The target is a helix-turn-helix domain protein from Bacteroidota: MLFNLIGKSMAKREKVNLNRLRIVLAEKNKTNRWLAEQLGVTEGTVSKWATNTHQPTLETLYQISVLFKIDIHDLIESTLPKK

The starting binder has this sequence: SRELEIEYYRLMVEVYIRSTERQIEREEDEEIRAALRQLVGILRRALRRLAEDERVSEAVREVVRAFIRLNRDGDDESRERVIEALKRLVEALQ

Computed backbone of the complex, before any changes:
């Protein structure tokens, strides 16, 4: 009963952008290519992260936060109520 | 470290709680709305035990991975993975 109803709700669930990488890259005026070079990954990999079709690992998020000198929380969707 | 990993999963669960709360606000079907409120309750209980209960921690990781896959694929298989992960989380919370 409960899980069947939750399952029905999942079919209509909005996509959630879990990471803010695209936003952070824009704020820092850096390209996907630049970041790929810094991390030793392909530009396609960074593109998949930025579009939220794939997620970077925790270690990668940490590396990006150090690279940009920002809090790792800046790379994750805010959990606070919008105002 | 283990502390950083716990914080990461706490933040991920909080994102999904927020997302579920937004879905509740839009849902017209009262039965589905009530089920989504129970889902929020399950996730909040998991947050309270995440740092101290390894079985809960493992189940939460599976739930987060399942939600990420649902977000990516949006197909029947990814939806079933979420349900399976949630069932295991409920078992771990008992």
């Amino acid at each position: 009963m409960l899980f069947n109803l939750i399952g029905k709700s999942m079919a209509k669930r909005e996509k959630v952008n879990l990471n803010r990488l695209r936003i952070v890259l824009a704020e820092k005026n850096k390209t996907n290519r630049w970041l790929a070079e810094q991390l030793g990954v392909t530009e396609g990999t960074v593109s998949k992260w930025a579009t939220n079709t794939h997620q970077p690992t925790l270690e990668t998020l940490y590396q990006i936060s150090v690279l940009f000198k920002i809090d790792i929380h800046d790379l994750i969707e805010s959990t606070l109520p919008k105002k | 470290s283990r502390e950083l990993e716990i914080e990461y999963y706490r933040l991920m669960v909080e994102v999904y709680i927020r997302s579920t709360e937004r879905q509740i606000e839009r849902e017209e079907d009262e039965e589905i709305r009530a089920a989504l409120r129970q889902l929020v309750g399950i996730l909040r209980r998991a947050l309270r035990r995440l740092a101290e209960d390894e079985r809960v921690s493992e189940a939460v990781r599976e739930v987060v991975r399942a939600f990420i896959r649902l977000n990516r694929d949006g197909d029947d298989e990814s939806r079933e993975r979420v349900i399976e992960a949630l069932k295991r989380l409920v078992e771990a919370l008992q």

The site has two parts. The target's N-terminal helix, including Phe3, Ile6 and Met10, meets all four binder helices. A second surface, including target Leu18, Leu58 and Ile76, lies mainly against binder helix 1, and the loop carrying target Arg13 connects the two. Every structure and effect described here comes from prediction, with no binding measured. Each variant mutates the template, the best binder so far.

## Position 71

Binder Asn71 packs on target Lys15 and Val16 and hydrogen-bonds to the Val16 backbone. What happens on changing asparagine 71 to tyrosine?

The calculation disfavors it and finds no reliable pose. A long, rigid ring probably cannot reproduce the short amide's backbone bond.

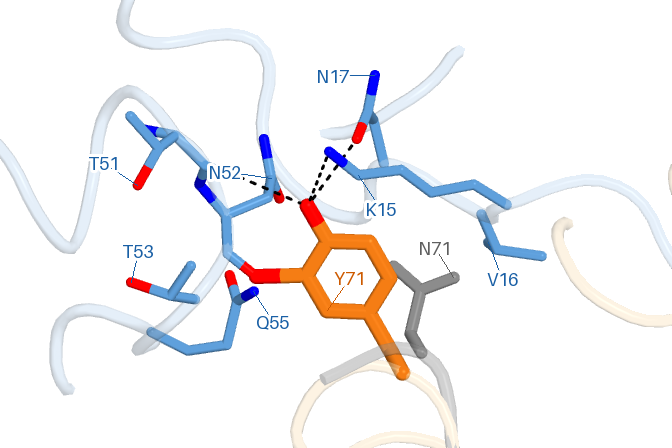
Asparagine 71 to tyrosine near target Lys15 and Val16, with the old side chain gray, the new one orange and the target blue. Each close-up shows one of several predicted models, with close polar atoms joined by dashes; the text goes by what most predictions agree on, which may be fewer bonds.

## Positions 7, 20, 27 and 68

Binder Glu7 and Thr20 hydrogen-bond to target His73 and Arg13, Glu27 pairs with target Lys12, and Ile68 rests on target Leu18 and Gln55. What follows from glutamate 7 to leucine, threonine 20 to isoleucine, glutamate 27 to arginine and isoleucine 68 to threonine?

A predicted loss follows, with the binder's placement uncertain. Two hydrogen-bonding groups vanish and a salt bridge becomes a meeting of like charges, any of which could contribute.

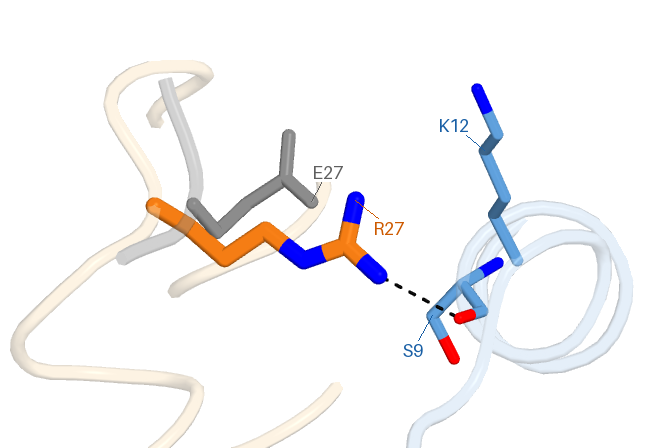
Glutamate 27 to arginine, with target Ser9 and Lys12.

## Positions 19, 20 and 83

Binder Ser19 and Thr20 hydrogen-bond to target Arg13, while Ile83 touches target Phe3, Ile6 and Gly7. How do serine 19 to isoleucine, threonine 20 to phenylalanine and isoleucine 83 to tyrosine fare?

They are strongly disfavored, and no dependable complex emerges. Arg13 may miss its hydroxyl partners, or the tyrosine may crowd the target helix.

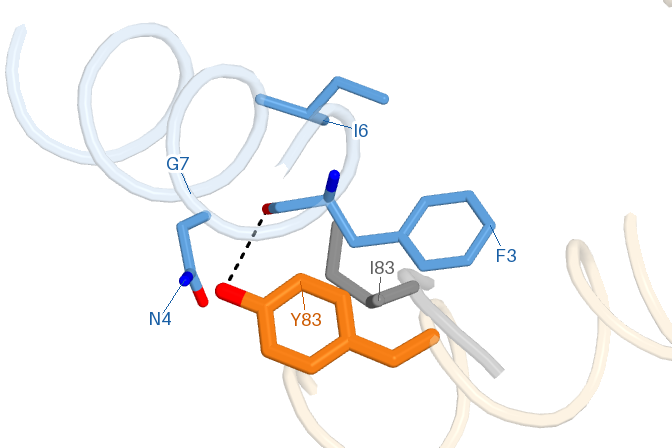
Isoleucine 83 to tyrosine, with target Phe3, Ile6 and Gly7.

## Position 4

Binder Leu4 grazes target Leu58 and Tyr62. Does leucine 4 to tryptophan make a difference?

The prediction is essentially unchanged, so the template stays. The ring packs on target Tyr62 and Ile72, but binder Met12 loses target Ile76, perhaps offsetting that.

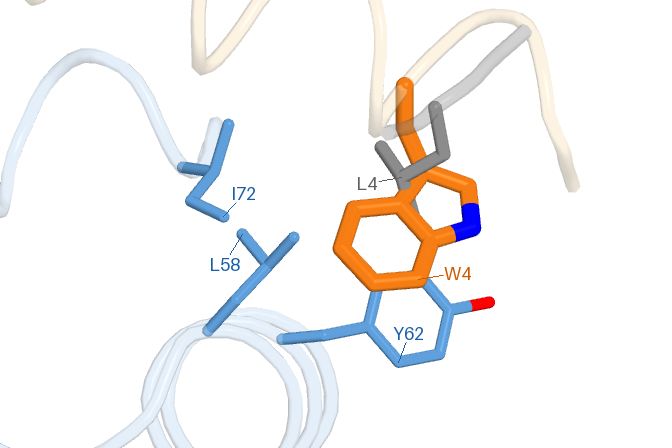
Leucine 4 to tryptophan, with target Leu58, Tyr62 and Ile72.

## Positions 4, 11, 23 and 38

Besides Leu4's light contact, binder Leu11 lies on target His73 and Ile76, Gln23 hydrogen-bonds to target Arg13 and the Ser9 backbone, and Gln38 touches target Leu2. What about leucine 4 to methionine, leucine 11 to phenylalanine, glutamine 23 to leucine and glutamine 38 to tyrosine?

This variant is disfavored and lacks a trustworthy pose. Losing Gln23's hydrogen bonds is one plausible cause among several.

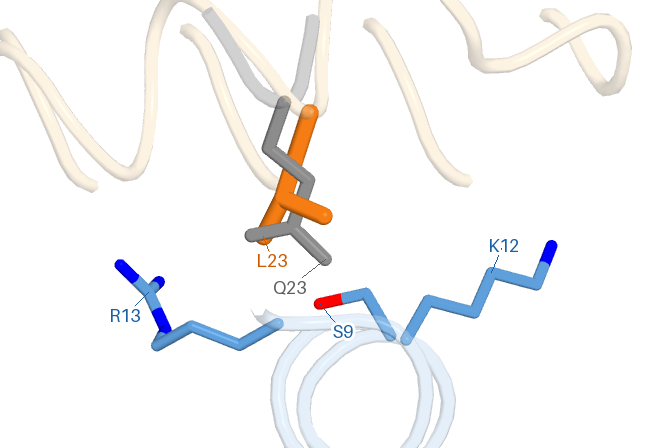
Glutamine 23 to leucine, with target Ser9, Lys12 and Arg13.

## Positions 15 and 35

Binder Val15 sits against target Leu18, Glu77 and Thr79, and Ala35 against target Leu5. What comes of valine 15 to alanine with alanine 35 to phenylalanine?

The predicted loss is large, and the pose is unresolved. Shrinking one side chain may leave a gap, while enlarging the other may force the helices apart.

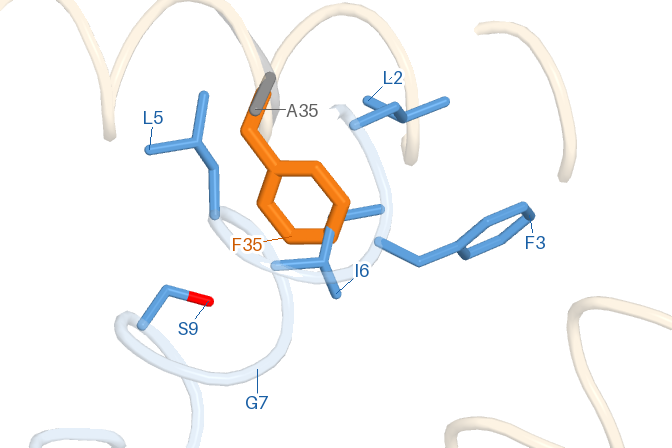
Alanine 35 to phenylalanine, laid onto the template's pose beside target Leu2, Leu5 and Ile6.

## Charges at 15 and 35

With the same template contacts at stake, how does valine 15 to arginine with alanine 35 to lysine compare?

The calculation strongly disfavors this pair too, again without settling on a pose. Despite nearby target Glu77, long charged side chains probably suit these close contacts with leucines poorly.

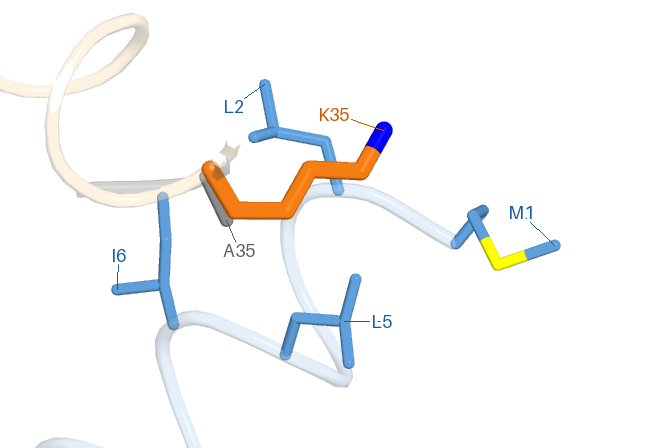
Alanine 35 to lysine, laid onto the template's pose beside target Leu2, Leu5 and Ile6.

## Positions 14, 70 and 83

Binder Glu14 touches target Thr79, Leu70 touches target Met10, and Ile83 lies on the target's first helix. What do glutamate 14 to methionine, leucine 70 to tyrosine and isoleucine 83 to leucine do?

They give a predicted gain and become the template. Met14 keeps Thr79, Leu83 packs on target Ile6 and Gly7, and Tyr70 both covers Met10 and hydrogen-bonds to its backbone. That added bond may help, although the three mutations share the credit.

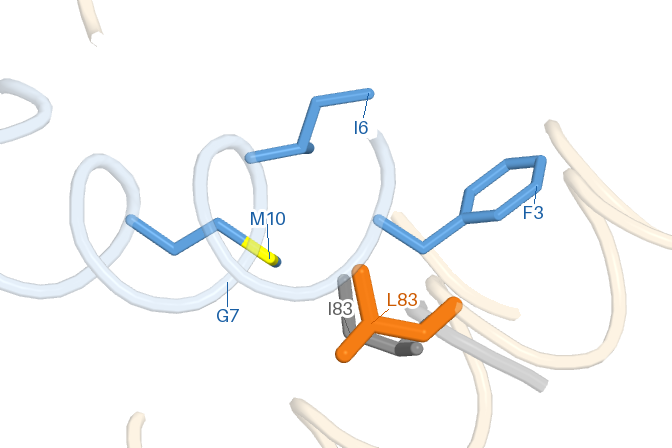
Isoleucine 83 to leucine, with target Phe3, Ile6, Gly7 and Met10.

## Positions 15 and 87

In this template, binder Val15 packs only on target Glu77, and Lys87 on target Phe3. Do valine 15 to isoleucine and lysine 87 to glutamine matter?

The pair is strongly favored and carried forward. Ile15 reaches target Leu18, Glu77 and Thr79, while Gln87 retains Phe3. Isoleucine's extra carbon plausibly fills the space better, though its effect is not isolated.

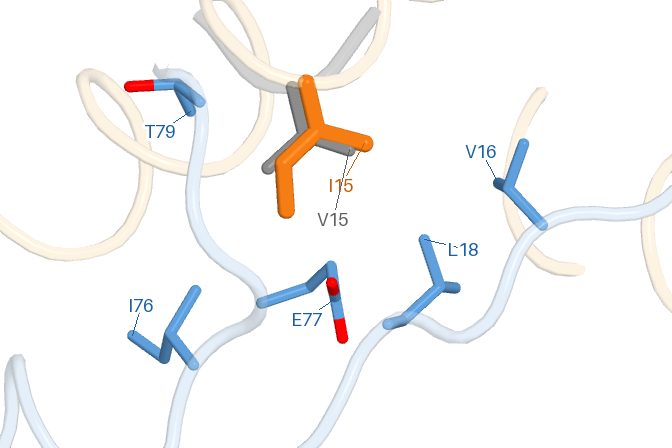
Valine 15 to isoleucine, with target Leu18, Glu77 and Thr79.

## Positions 5 and 36

Binder Glu5 rests on target Leu58, and Leu36 on target Ser9. What is the effect of glutamate 5 to leucine and leucine 36 to valine?

The calculation is indifferent, and neither is kept. Leu5 preserves its contact, while Val36 hardly reaches Ser9. These positions may be tolerant, or their effects may cancel.

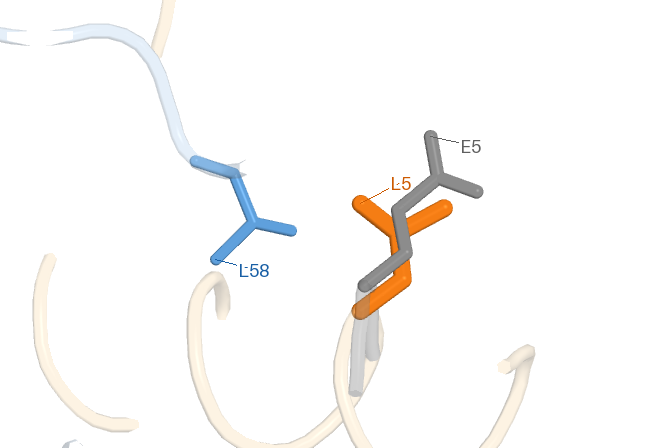
Glutamate 5 to leucine, with target Leu58.

## Positions 38, 71 and 90

Binder Gln38 touches target Leu2, Asn71 bonds to the backbone of target Val16, and Val90 touches target Phe3. Where do glutamine 38 to tyrosine, asparagine 71 to isoleucine and valine 90 to phenylalanine lead?

They lead to a predicted loss. Tyr38 keeps Leu2, Phe90 only brushes Phe3, and Ile71 packs on target Val16 and Leu18 without the hydrogen bond. As with tyrosine at 71, the missing amide is a likely contributor.

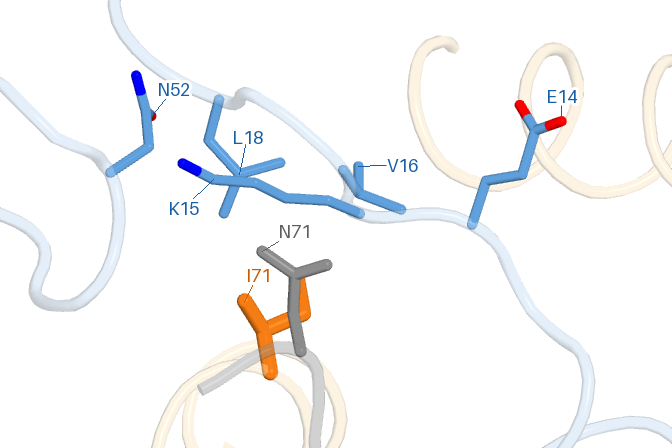
Asparagine 71 to isoleucine, with target Val16 and Leu18.

## Position 79

Binder Arg79 lies across target Gly7 and Met10. How does arginine 79 to isoleucine fare?

It is favored by the calculation and joins the template. Ile79 packs on Met10, while binder Tyr70 gains target Arg13 and Leu83 gains target Phe3. A compact nonpolar side chain probably suits the methionine better, and removing a positive charge may help beside this lysine-rich helix.

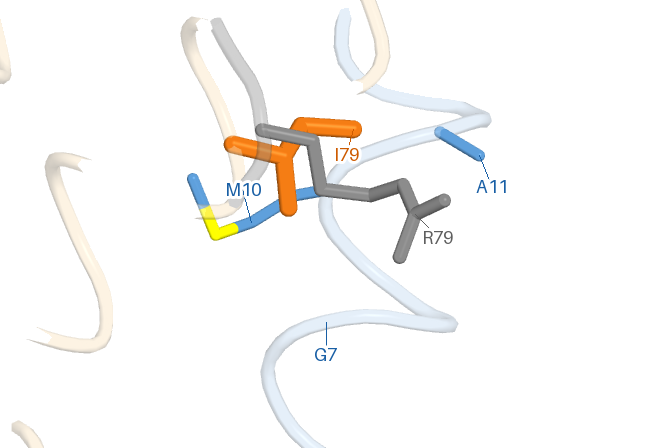
Arginine 79 to isoleucine, with target Gly7, Met10 and Ala11.

## Positions 7 and 31

Binder Glu7 now just skims target His73, and Glu31 packs on target Leu5. What about glutamate 7 to leucine with glutamate 31 to alanine?

The result is a predicted loss. Leu7 scarcely meets target Ile72, Ala31 scarcely meets Leu5, and binder Ile15 loses target Thr79. Thinner packing could explain it, as could removing two acids near a basic target.

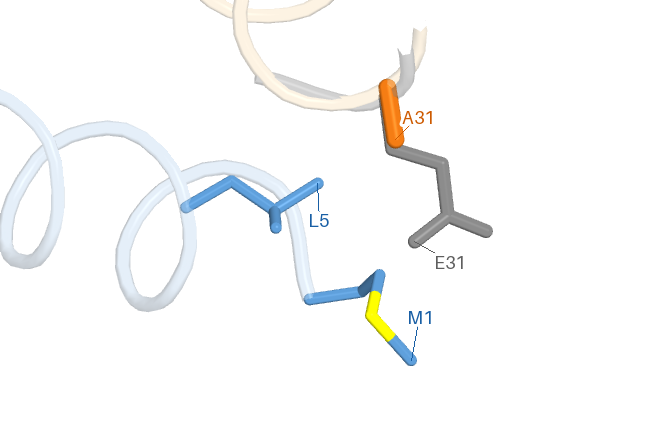
Glutamate 31 to alanine, with target Met1 and Leu5.

## Positions 9, 12, 14 and 87

Binder Tyr9 has no steady target contact, while Met12, Met14 and Gln87 touch target Leu18, Thr79 and Phe3, respectively. What follows from tyrosine 9 to asparagine, methionine 12 to isoleucine, methionine 14 to glutamate and glutamine 87 to lysine?

The calculation favors the set, which becomes the template and restores the starting residues at 14 and 87. Asn9 still has no steady partner, Ile12 and Glu14 graze target Ile76 and Thr79, and Lys87 keeps Phe3. These contacts do not explain the gain.

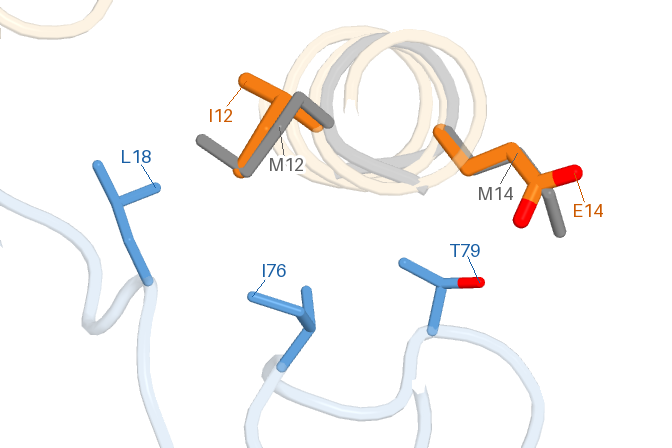
Methionine 12 to isoleucine and methionine 14 to glutamate, with target Leu18, Ile76 and Thr79.

## Position 15

Binder Ile15 spans target Leu18, Glu77 and Thr79. What does isoleucine 15 to alanine do by itself?

It causes a large predicted loss. Ala15 only faintly touches Leu18 and Glu77, and binder Tyr16 and Tyr70 lose their packing on target Arg13. Nonpolar bulk here appears to seat the surrounding interface.

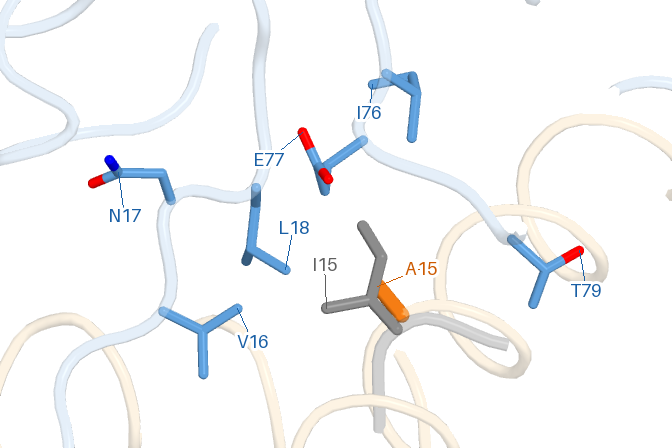
Isoleucine 15 to alanine, with target Leu18, Glu77 and Thr79.

## Positions 32 and 83

Binder Ile32 lightly touches target Leu5, Lys8 and Ser9, and Leu83 packs on target Phe3, Ile6 and Gly7. How are isoleucine 32 to threonine and leucine 83 to phenylalanine received?

They are disfavored. Thr32 remains marginal, while Phe83 keeps leucine's partners and adds target Met10. Binder Gln23 loses its bond to the target Ser9 backbone, so the ring may shift the helix, though threonine could also be responsible.

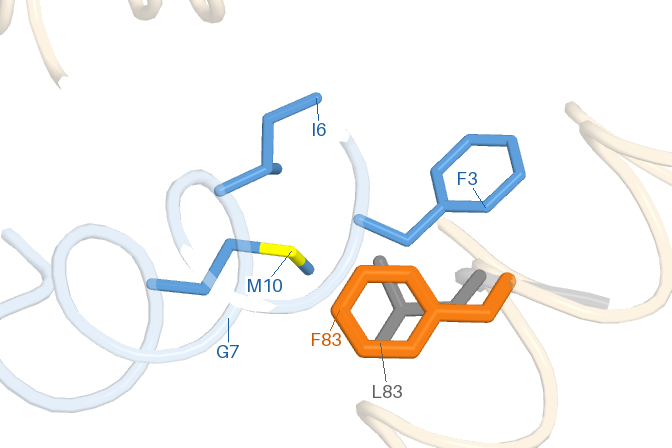
Leucine 83 to phenylalanine, with target Phe3, Ile6, Gly7 and Met10.

## Positions 4, 11 and 83

Binder Leu4 now packs on target Leu58, Tyr62 and Ile72, Leu11 on target His73 and Ile76, and Leu83 on target Phe3, Ile6 and Gly7. What happens with leucine 4 to glutamate, leucine 11 to alanine and leucine 83 to isoleucine?

A large predicted loss results. Glu4 retains only Tyr62, Ala11 only Ile76, and Ile83 loses Gly7. Reduced nonpolar packing at several places is the likely reason.

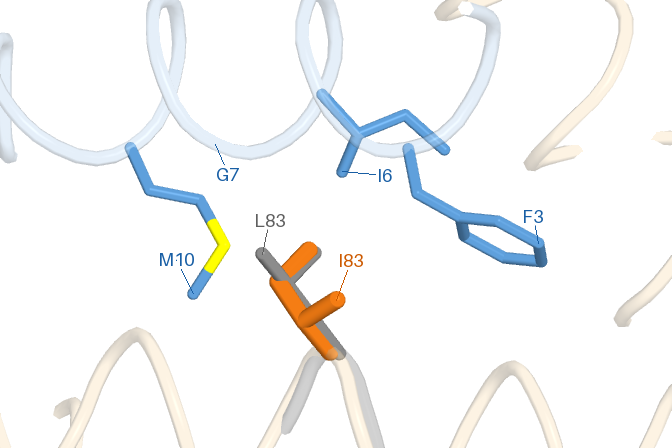
Leucine 83 to isoleucine, with target Phe3, Ile6 and Gly7.

## What the target wants

The best design, strongly favored over the start and with a confidently predicted interface, is: SRELEIEYNRLIVEIYIRSTERQIEREEDEEIRAALRQLVGILRRALRRLAEDERVSEAVREVVRAFIRYNRDGDDESIERVLEALKRLVEALQ

It differs from the start at Asn9, Ile12, Ile15, Tyr70, Ile79 and Leu83.

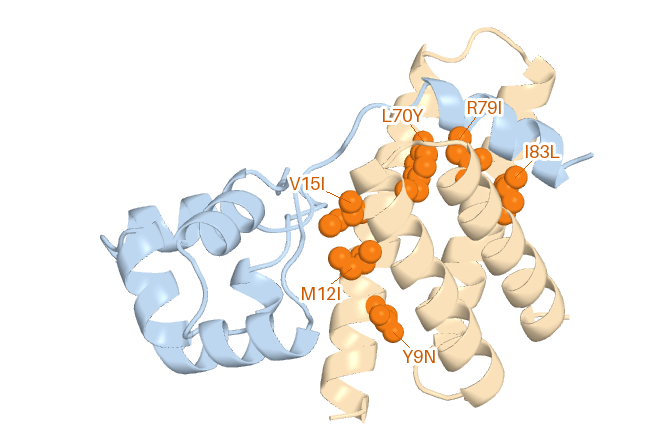
The final complex, with the target pale blue, the binder pale orange and the changed side chains as orange spheres.

The predictions favor medium-sized nonpolar side chains on both parts of the site. The clearest cases, each tested alone, are binder Ile15 against target Leu18, Glu77 and Thr79, and binder Ile79 against target Met10. Combined mutations also support binder Leu4 and Leu11 on the surface around target Ile72 and Ile76, and binder Leu83 on target Phe3, Ile6 and Gly7.

Polar groups are favored where they have partners: binder Gln23, Tyr70 and Asn71 bond to the target backbone, while binder Thr20 and Glu27 meet target Arg13 and Lys12.

The calculations argue against alanine at binder position 15. Less certainly, since other mutations came along, they discourage arginine there, large residues at 35, aromatic rings at 83 and nonpolar replacements for these polar partners.